# Side-chain changes at the interface of a helical minibinder

## The binding face

The starting design was an 85-residue minibinder modelled with its second and third helices against the target, Large polyvalent protein associated domain-containing protein (possibly a single domain of it).

Target sequence: MDKSHVYVKVDNRGCIIRCEGGYTTPADLTGWVQIDKGYGDRYNLCQSNYFDGNLYTEDGIPCYKLVDGKVMDRTLEEIAADRTALPAPMPTQEERISALESAMLSMMGVNIDV

Starting design: SLSEFVKGKIREFIAQIDKLEANGNVSNEEYNQAAIEKVKQEMSRQFSKVPDELKDEYRKVLSKIIANGDYRTLEQMKNALKSLL

Computed backbone of the complex, before any changes:
Amino acid sequence: MDKSHVYVKVDNRGCIIRCEGGYTTPADLTGWVQIDKGYGDRYNLCQSNYFDGNLYTEDGIPCYKLVDGKVMDRTLEEIAADRTALPAPMPTQEERISALESAMLSMMGVNIDV
Amino acid sequence: SLSEFVKGKIREFIAQIDKLEANGNVSNEEYNQAAIEKVKQEMSRQFSKVPDELKDEYRKVLSKIIANGDYRTLEQMKNALKSLL
Repeated sequence: MDKSHVYVKVDNRGCIIRCEGGYTTPADLTGWVQIDKGYGDRYNLCQSNYFDGNLYTEDGIPCYKLVDGKVMDRTLEEIAADRTALPAPMPTQEERISALESAMLSMMGVNIDV
Repeated sequence: SLSEFVKGKIREFIAQIDKLEANGNVSNEEYNQAAIEKVKQEMSRQFSKVPDELKDEYRKVLSKIIANGDYRTLEQMKNALKSLL
């Protein structure tokens, strides 16, 4: 039984954007960094089991970084800085429908006044 | 052909993608990448809940969708999942 290898892909800031290995090892490892290897489901299913939490926050911000080949948690300050740099969210489908309904009701009020 | 149990799991992942599409900016590359990886992590988390006799079948789904998937959008990942049904 061979050890499963854990690979990560990082962005230009060193944030971990993907983790694959074991059962899901990419066929082409160009641009991937091996960070560990081992036995068992921690390594066979590393994208969900290797890290203590999710790779991204609920709003899509990376939680981990690679520094000198080591996995490090990103700090609350780093995550907050990324969050303030995000573009304004586009309205969801429900928000767009609600805005249209409100606009229609407002137009009905204007028409009544005229 | 995949078992009905594994197809049921695939339909759940498609539903998760539908929610992510409805709740976020699907034209944003960074949003798509984070959302795709979230679905991949959920697919991997489900492995322990698969009956032992179906684990080899499910592992092949993980390999096909995750290891061989190079998706840029949630729509591409959803189409890959649908192709297994």

Along binder helix 2, Glu37, Lys38 and Lys40 formed salt bridges with target Arg18, Glu58 and Glu20, respectively. Binder Gln41, Ser44 and Arg45 supplied hydrogen bonds, and Phe47 lay against target Tyr23 and Leu45. Helix 3 rested on the target loop carrying Tyr23 and Thr24.

All structures and effects on binding were computed rather than measured, reflecting a prediction model's assessment of the interface. Residues below belong to the binder unless assigned to the target.

## Positions 45, 59 and 67

The first mutant had lysine in place of Arg45, which hydrogen-bonded to target Asn54. The change was predicted to impair binding and was dropped. The model found no reliable placement for the binder; the shorter lysine may have been unable to keep the hydrogen bond.

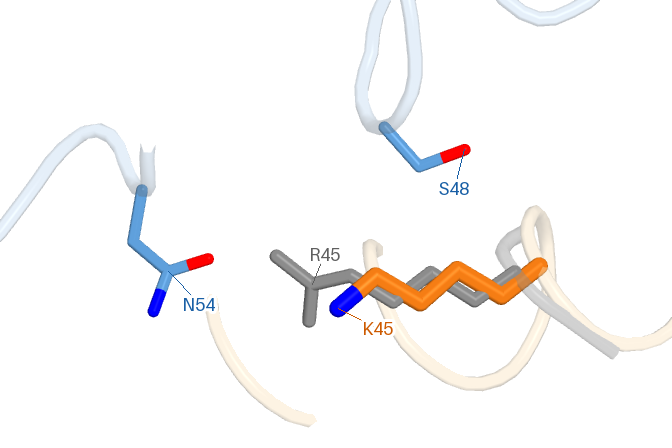
Lysine (orange) in place of Arg45 (gray), with target Ser48 and Asn54 (blue). These views use one predicted model apiece and draw its polar contacts as dashes; the text counts only contacts that most of the models share.

Glycine in place of Ala67 removed a helix 3 methyl group that rested on target Thr24. Computed binding went up, and this mutant became the working design. Gly67 only grazed target residues Thr24 to Ala27, suggesting that the helix fitted this loop more easily without a side chain there.

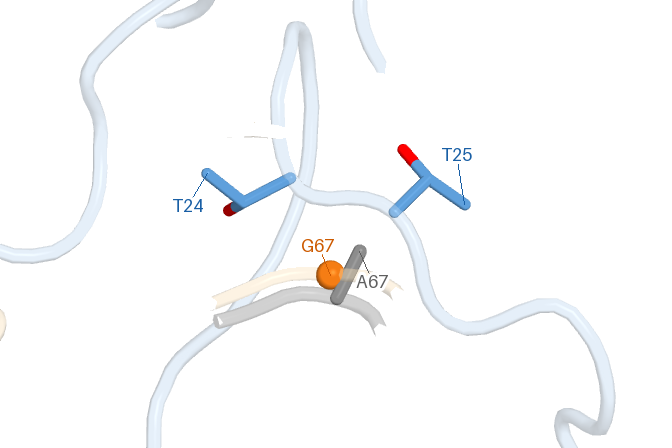
Glycine in place of Ala67, beside target Thr24 and Thr25.

Glutamate in place of Gly67 then put a charged side chain at that light contact. This was predicted to destabilize the complex severely, so glycine stayed. No dependable binding arrangement emerged, plausibly because glutamate crowded the loop.

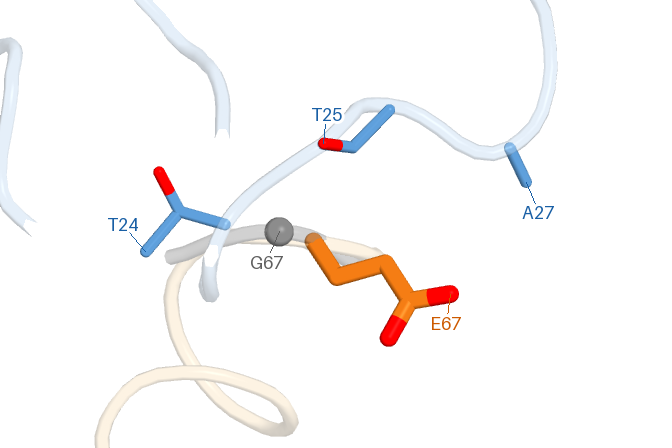
Glutamate in place of Gly67, with target Thr24, Thr25 and Ala27.

The next mutant combined lysine in place of Arg45, the partner of target Asn54, with lysine in place of Arg59, which lay against target Tyr23. By the model it was more likely to bind, and both changes were kept. Lys45 had no consistent contact, Lys59 still met target Tyr23, and Asn68 gained a hydrogen bond to the backbone of target Ala27. Since Lys45 alone had been unfavorable before Gly67 was present, the gain may have come from Lys59 or from the combination.

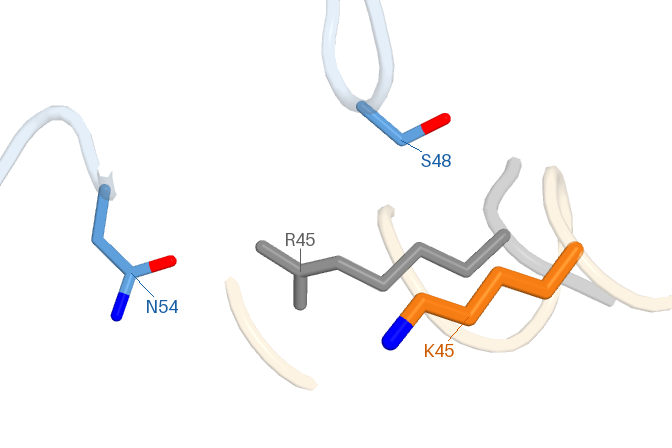
Lysine in place of Arg45, near target Ser48 and Asn54.

## Packing along helices 2 and 3

Leucine in place of Phe47 removed the aromatic ring that met target Tyr23 and Leu45. Computed binding went down, and phenylalanine was retained. Leucine reached both partners, but probably covered this hydrophobic patch less fully than the broad ring.

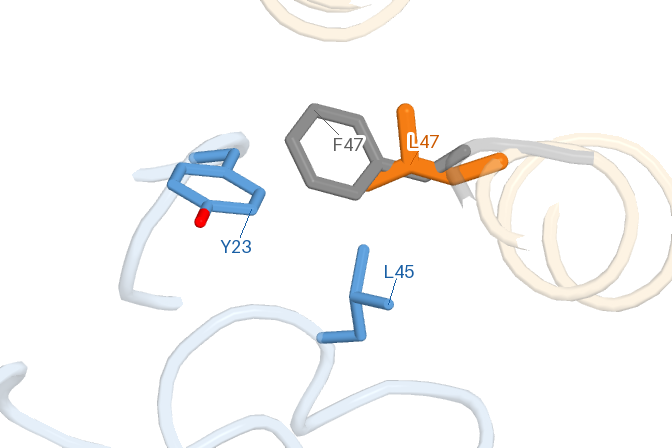
Leucine in place of Phe47, with target Tyr23 and Leu45.

Three changes came together: glutamine in place of Glu30, which brushed target Gly60; isoleucine in place of Glu37, which lay on target Tyr56; and tyrosine in place of Ile66, which contacted target Thr24. The set was predicted to impair binding greatly and was discarded. The binder's position became uncertain. Lost charge at 37 or added bulk at 66 could have contributed, but neither was tested alone.

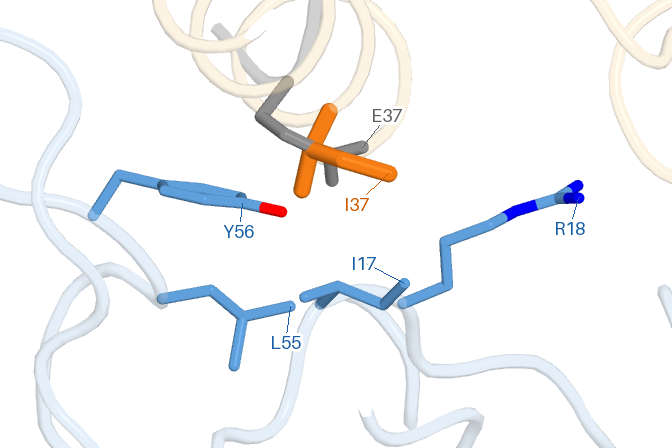
Isoleucine in place of Glu37, among target Ile17, Arg18, Leu55 and Tyr56.

Glutamate in place of Phe47 brought an acid to the contact with target Tyr23 and Leu45. The model judged this mutant far less likely to bind, and it was set aside. No convincing complex formed, consistent with the cost of pressing a charge against nonpolar surface.

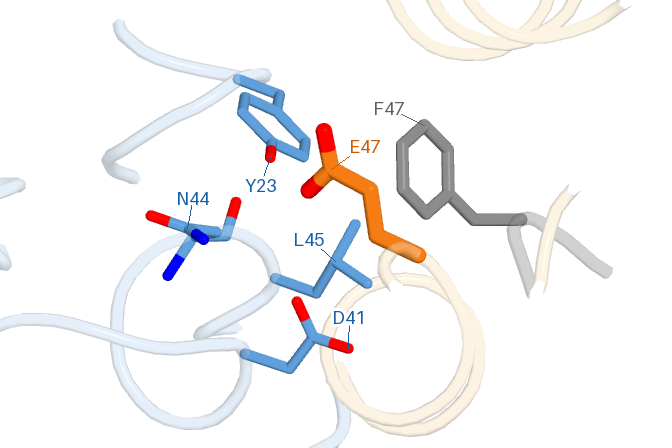
Glutamate in place of Phe47, overlaid on the earlier design's pose near target Tyr23 and Leu45.

Tyrosine in place of Gly67 added a ring where the helix skimmed target Thr24 and Pro26. Computed binding fell sharply, leaving the working design unchanged. The model could not settle on a placement, and as with glutamate at this position, lack of room was a likely cause.

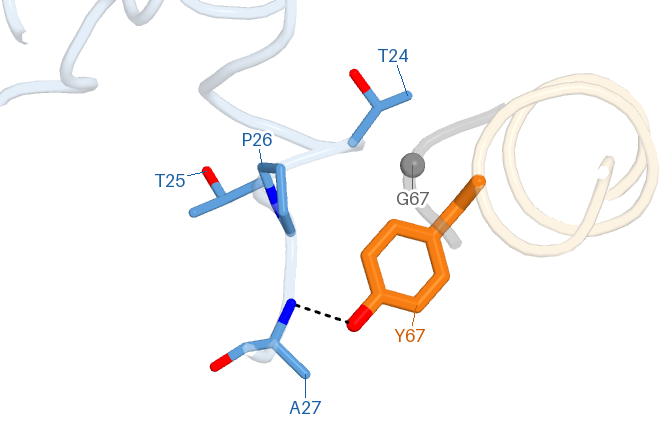
Tyrosine in place of Gly67, beside target residues Thr24 to Ala27.

Alanine in place of Gly67, at the same loop contact, was paired with leucine in place of Asp70, a loop residue that lightly touched target Arg18. Together they were predicted to destabilize the complex strongly, and neither was kept. Ala67 again rested on target Thr24, while Leu70 found no regular partner. The earlier preference for glycine probably explained part of the loss, and removing an acid near target Arg18 may have added to it.

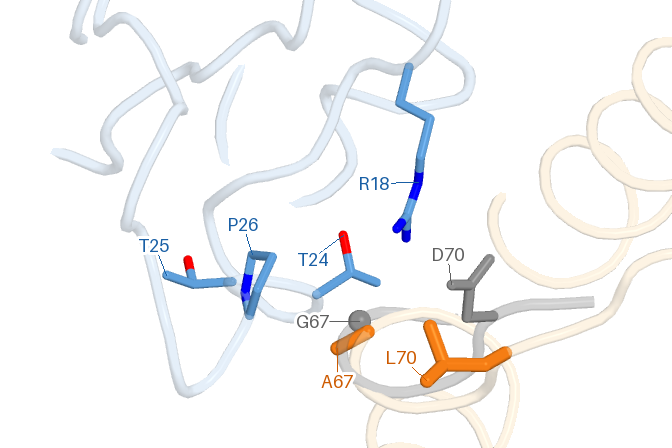
Alanine in place of Gly67 and leucine in place of Asp70, with target Arg18, Thr24 and Pro26.

Another mutant carried valine in place of Glu30, at the edge of target Gly60, and arginine in place of Phe47, on target Tyr23 and Leu45. It was much less likely to bind, by the model, and was not pursued. Its binding geometry was unresolved. A charge on the hydrophobic patch was the likelier cause, although valine's share was unknown.

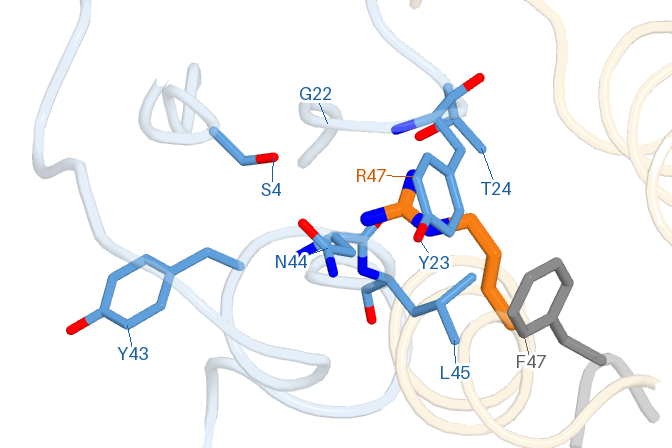
Arginine in place of Phe47, overlaid on the earlier design's pose near target Tyr23, Asn44 and Leu45.

## Polar positions and their neighbors

Tryptophan in place of Lys40 accompanied valine in place of Lys59 and serine in place of Gly67. Lys40 had paired with target Glu20 close to target Arg18, Lys59 had met target Tyr23, and Gly67 had grazed target Thr24 and Pro26. Computed binding dropped steeply, and the working design stood. No trustworthy placement resulted; crowding at 40 or 67 and lost packing at 59 were all possible reasons.

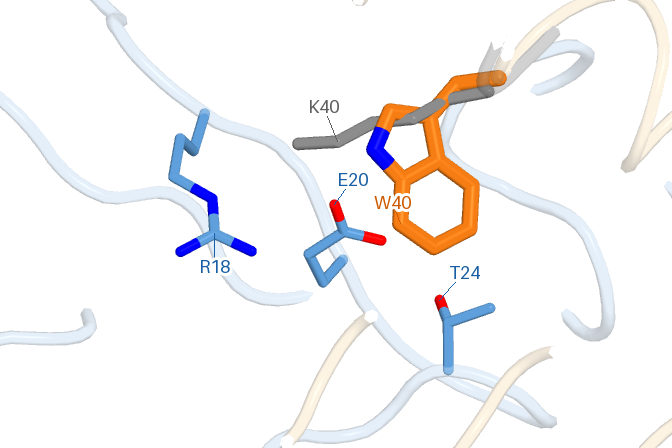
Tryptophan in place of Lys40, overlaid on the earlier design's pose with target Arg18, Glu20 and Thr24.

On helix 2, arginine in place of Gln33 was combined with valine in place of Ser44 and lysine in place of Phe47. Gln33 had touched target Tyr56, Ser44 had hydrogen-bonded to target Gln47, and Phe47 had covered target Tyr23 and Leu45. These changes were predicted to impair binding severely and were rejected. The model gave no firm arrangement. Charge at 47 was again suspect, though valine also lacked serine's hydroxyl.

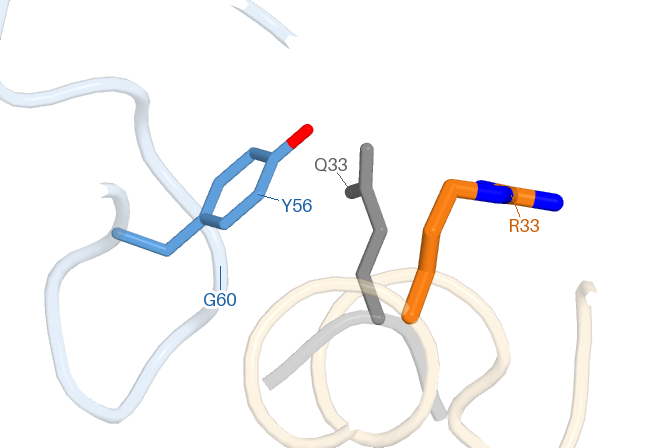
Arginine in place of Gln33, overlaid on the earlier design's pose with target Tyr56 and Gly60.

Asparagine in place of Glu30 shortened and neutralized a side chain in marginal contact with target Gly60. The change was predicted to stabilize the complex and entered the working design. Asn30 sat more fully against that glycine, perhaps because a neutral residue suited a target loop that also held Glu58 and Asp59.

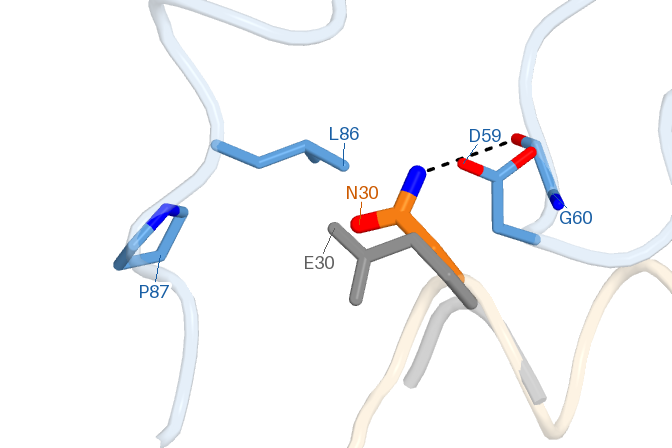
Asparagine in place of Glu30, with target Asp59, Gly60, Leu86 and Pro87.

Arginine in place of Gln33, on target Tyr56, next appeared with asparagine in place of Lys38 and isoleucine in place of Lys40. Lys38 had formed a salt bridge with target Glu58; Lys40 had formed one with target Glu20 while touching target Gln47 and lying near target Arg18. The mutant was predicted to improve binding, and all three changes were carried forward.

Arg33 stayed on target Tyr56 and Ile40 on target Gln47, whereas Asn38 had no lasting contact. Gln41 gained packing against target Ser48, and Ser44 gained a hydrogen bond to it. Relief of repulsion from target Arg18 may have helped offset the lost salt bridges, but no single change could be credited.

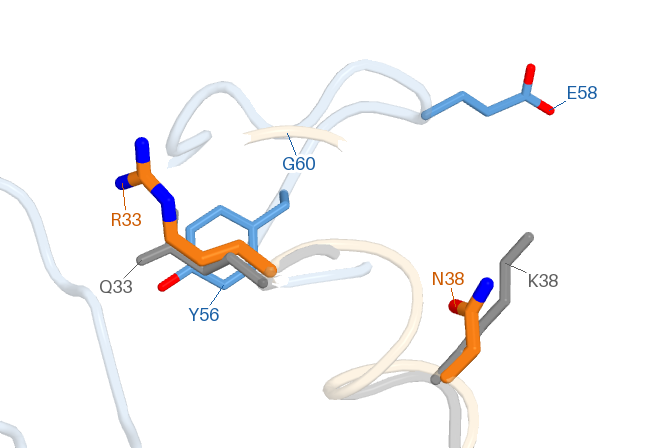
Arginine in place of Gln33 and asparagine in place of Lys38, with target Tyr56, Glu58 and Gly60.

## Contacts around target Tyr23, Gln47 and Ser48

Valine in place of Arg33, tyrosine in place of Lys59 and isoleucine in place of Gly67 altered the contacts with target Tyr56, Tyr23 and the Thr24 loop, respectively. By the model, binding became far less likely, and none was adopted. The binder could not be positioned reliably. Bulk at 67 fitted the earlier pattern, although the other changes may have mattered too.

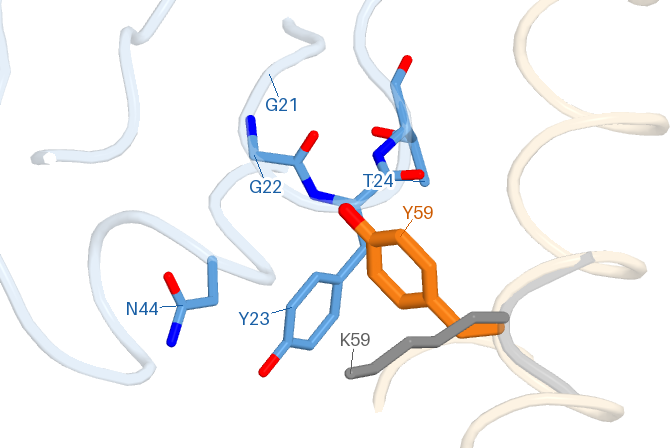
Tyrosine in place of Lys59, overlaid on the earlier design's pose near target Tyr23, Thr24 and Asn44.

Methionine in place of Glu37 came with asparagine in place of Ser44 and histidine in place of Ile66. Glu37 had rested on target Leu55 and Tyr56, and Ser44 had hydrogen-bonded to target Gln47 and Ser48. Ile66 had touched target Thr24, with its backbone hydrogen-bonded to target Arg18. Computed binding declined, so the working design was retained.

Met37 contacted target Gln47 and Tyr56. Asn44 and His66 preserved the hydrogen bonds and additionally reached target Leu45 and Gln47, respectively. These contacts did not explain the decline.

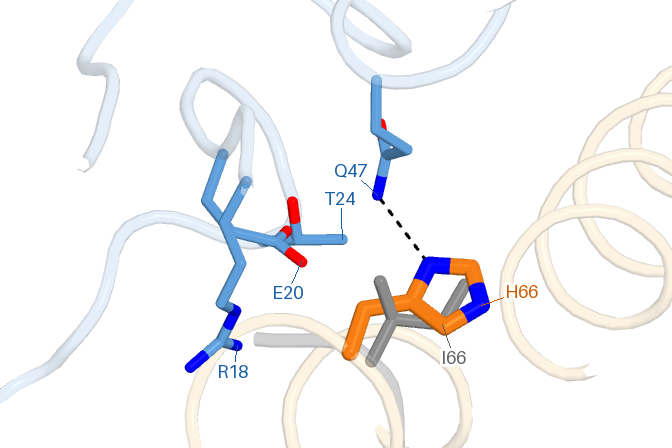
Histidine in place of Ile66, with target Arg18, Glu20, Thr24 and Gln47.

Tyrosine in place of Gln41 changed a residue lying against target Ser48. It was predicted to destabilize the complex greatly, and glutamine remained. No well-defined complex emerged, possibly because the rigid ring could not fit where the flexible amide had.

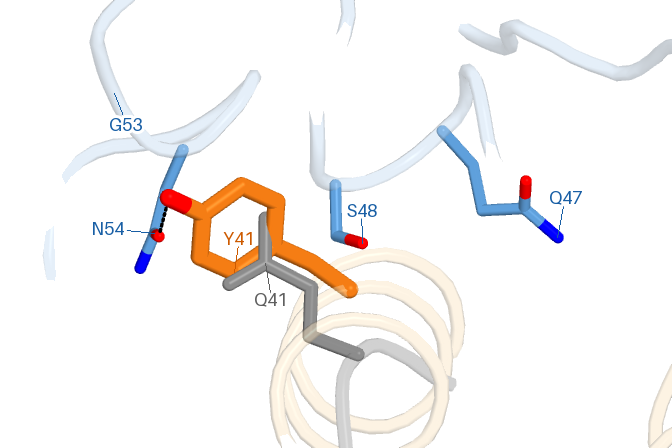
Tyrosine in place of Gln41, with target Gln47, Ser48, Gly53 and Asn54.

Threonine in place of Ser44 added a methyl group to the residue hydrogen-bonded to target Gln47 and Ser48. The model rated this mutant less likely to bind, and serine was kept. Thr44 touched target Leu45 and Gln47 but retained only the bond to target Ser48. Elsewhere, Glu37 gained contact with target Asn54 and hydrogen bonds to the backbone of target Leu55 and Tyr56. Branching may have shifted the helix at a cost those gains did not repay.

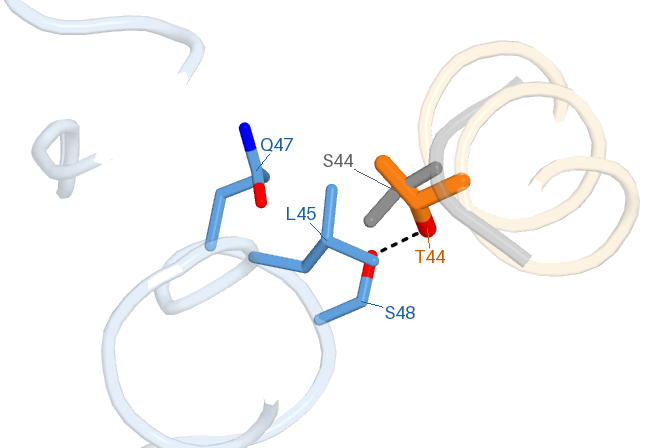
Threonine in place of Ser44, with target Leu45, Gln47 and Ser48.

## The whole interface

The best design overall carried Asn30, Arg33, Asn38, Ile40, Lys45, Lys59 and Gly67. Its computed binding was far above that of the start, and its interface was predicted with confidence.

Final design: SLSEFVKGKIREFIAQIDKLEANGNVSNENYNRAAIENVIQEMSKQFSKVPDELKDEYKKVLSKIIGNGDYRTLEQMKNALKSLL

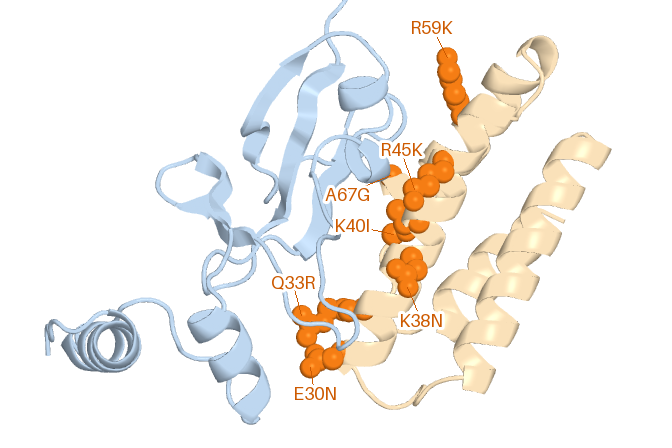
The final complex, with the target pale blue, the binder pale orange and side chains that differ from the start as orange spheres.

Against this target, the predictions favored a helix 2 with aromatic Phe47 on target Tyr23 and Leu45, small Ser44 hydrogen-bonded to target Gln47 and Ser48, flexible Gln41 on target Ser48, and neutral Asn30 on target Gly60. Arg33 and Glu37 on target Tyr56, and nonpolar Ile40 on target Gln47, had support only from combined changes.

On helix 3, the predictions favored glycine at 67 beside the target's Thr24 loop. It was accompanied by Lys59 and Ile66 packing on that loop, a hydrogen bond from Asn68 to target Ala27, and backbone hydrogen bonds from Ile66 and Gly69 to target Arg18. By the model, the features to avoid were any of the tested side chains at 67, a charged or smaller residue at 47, a bulky ring at 41 and branching at 44.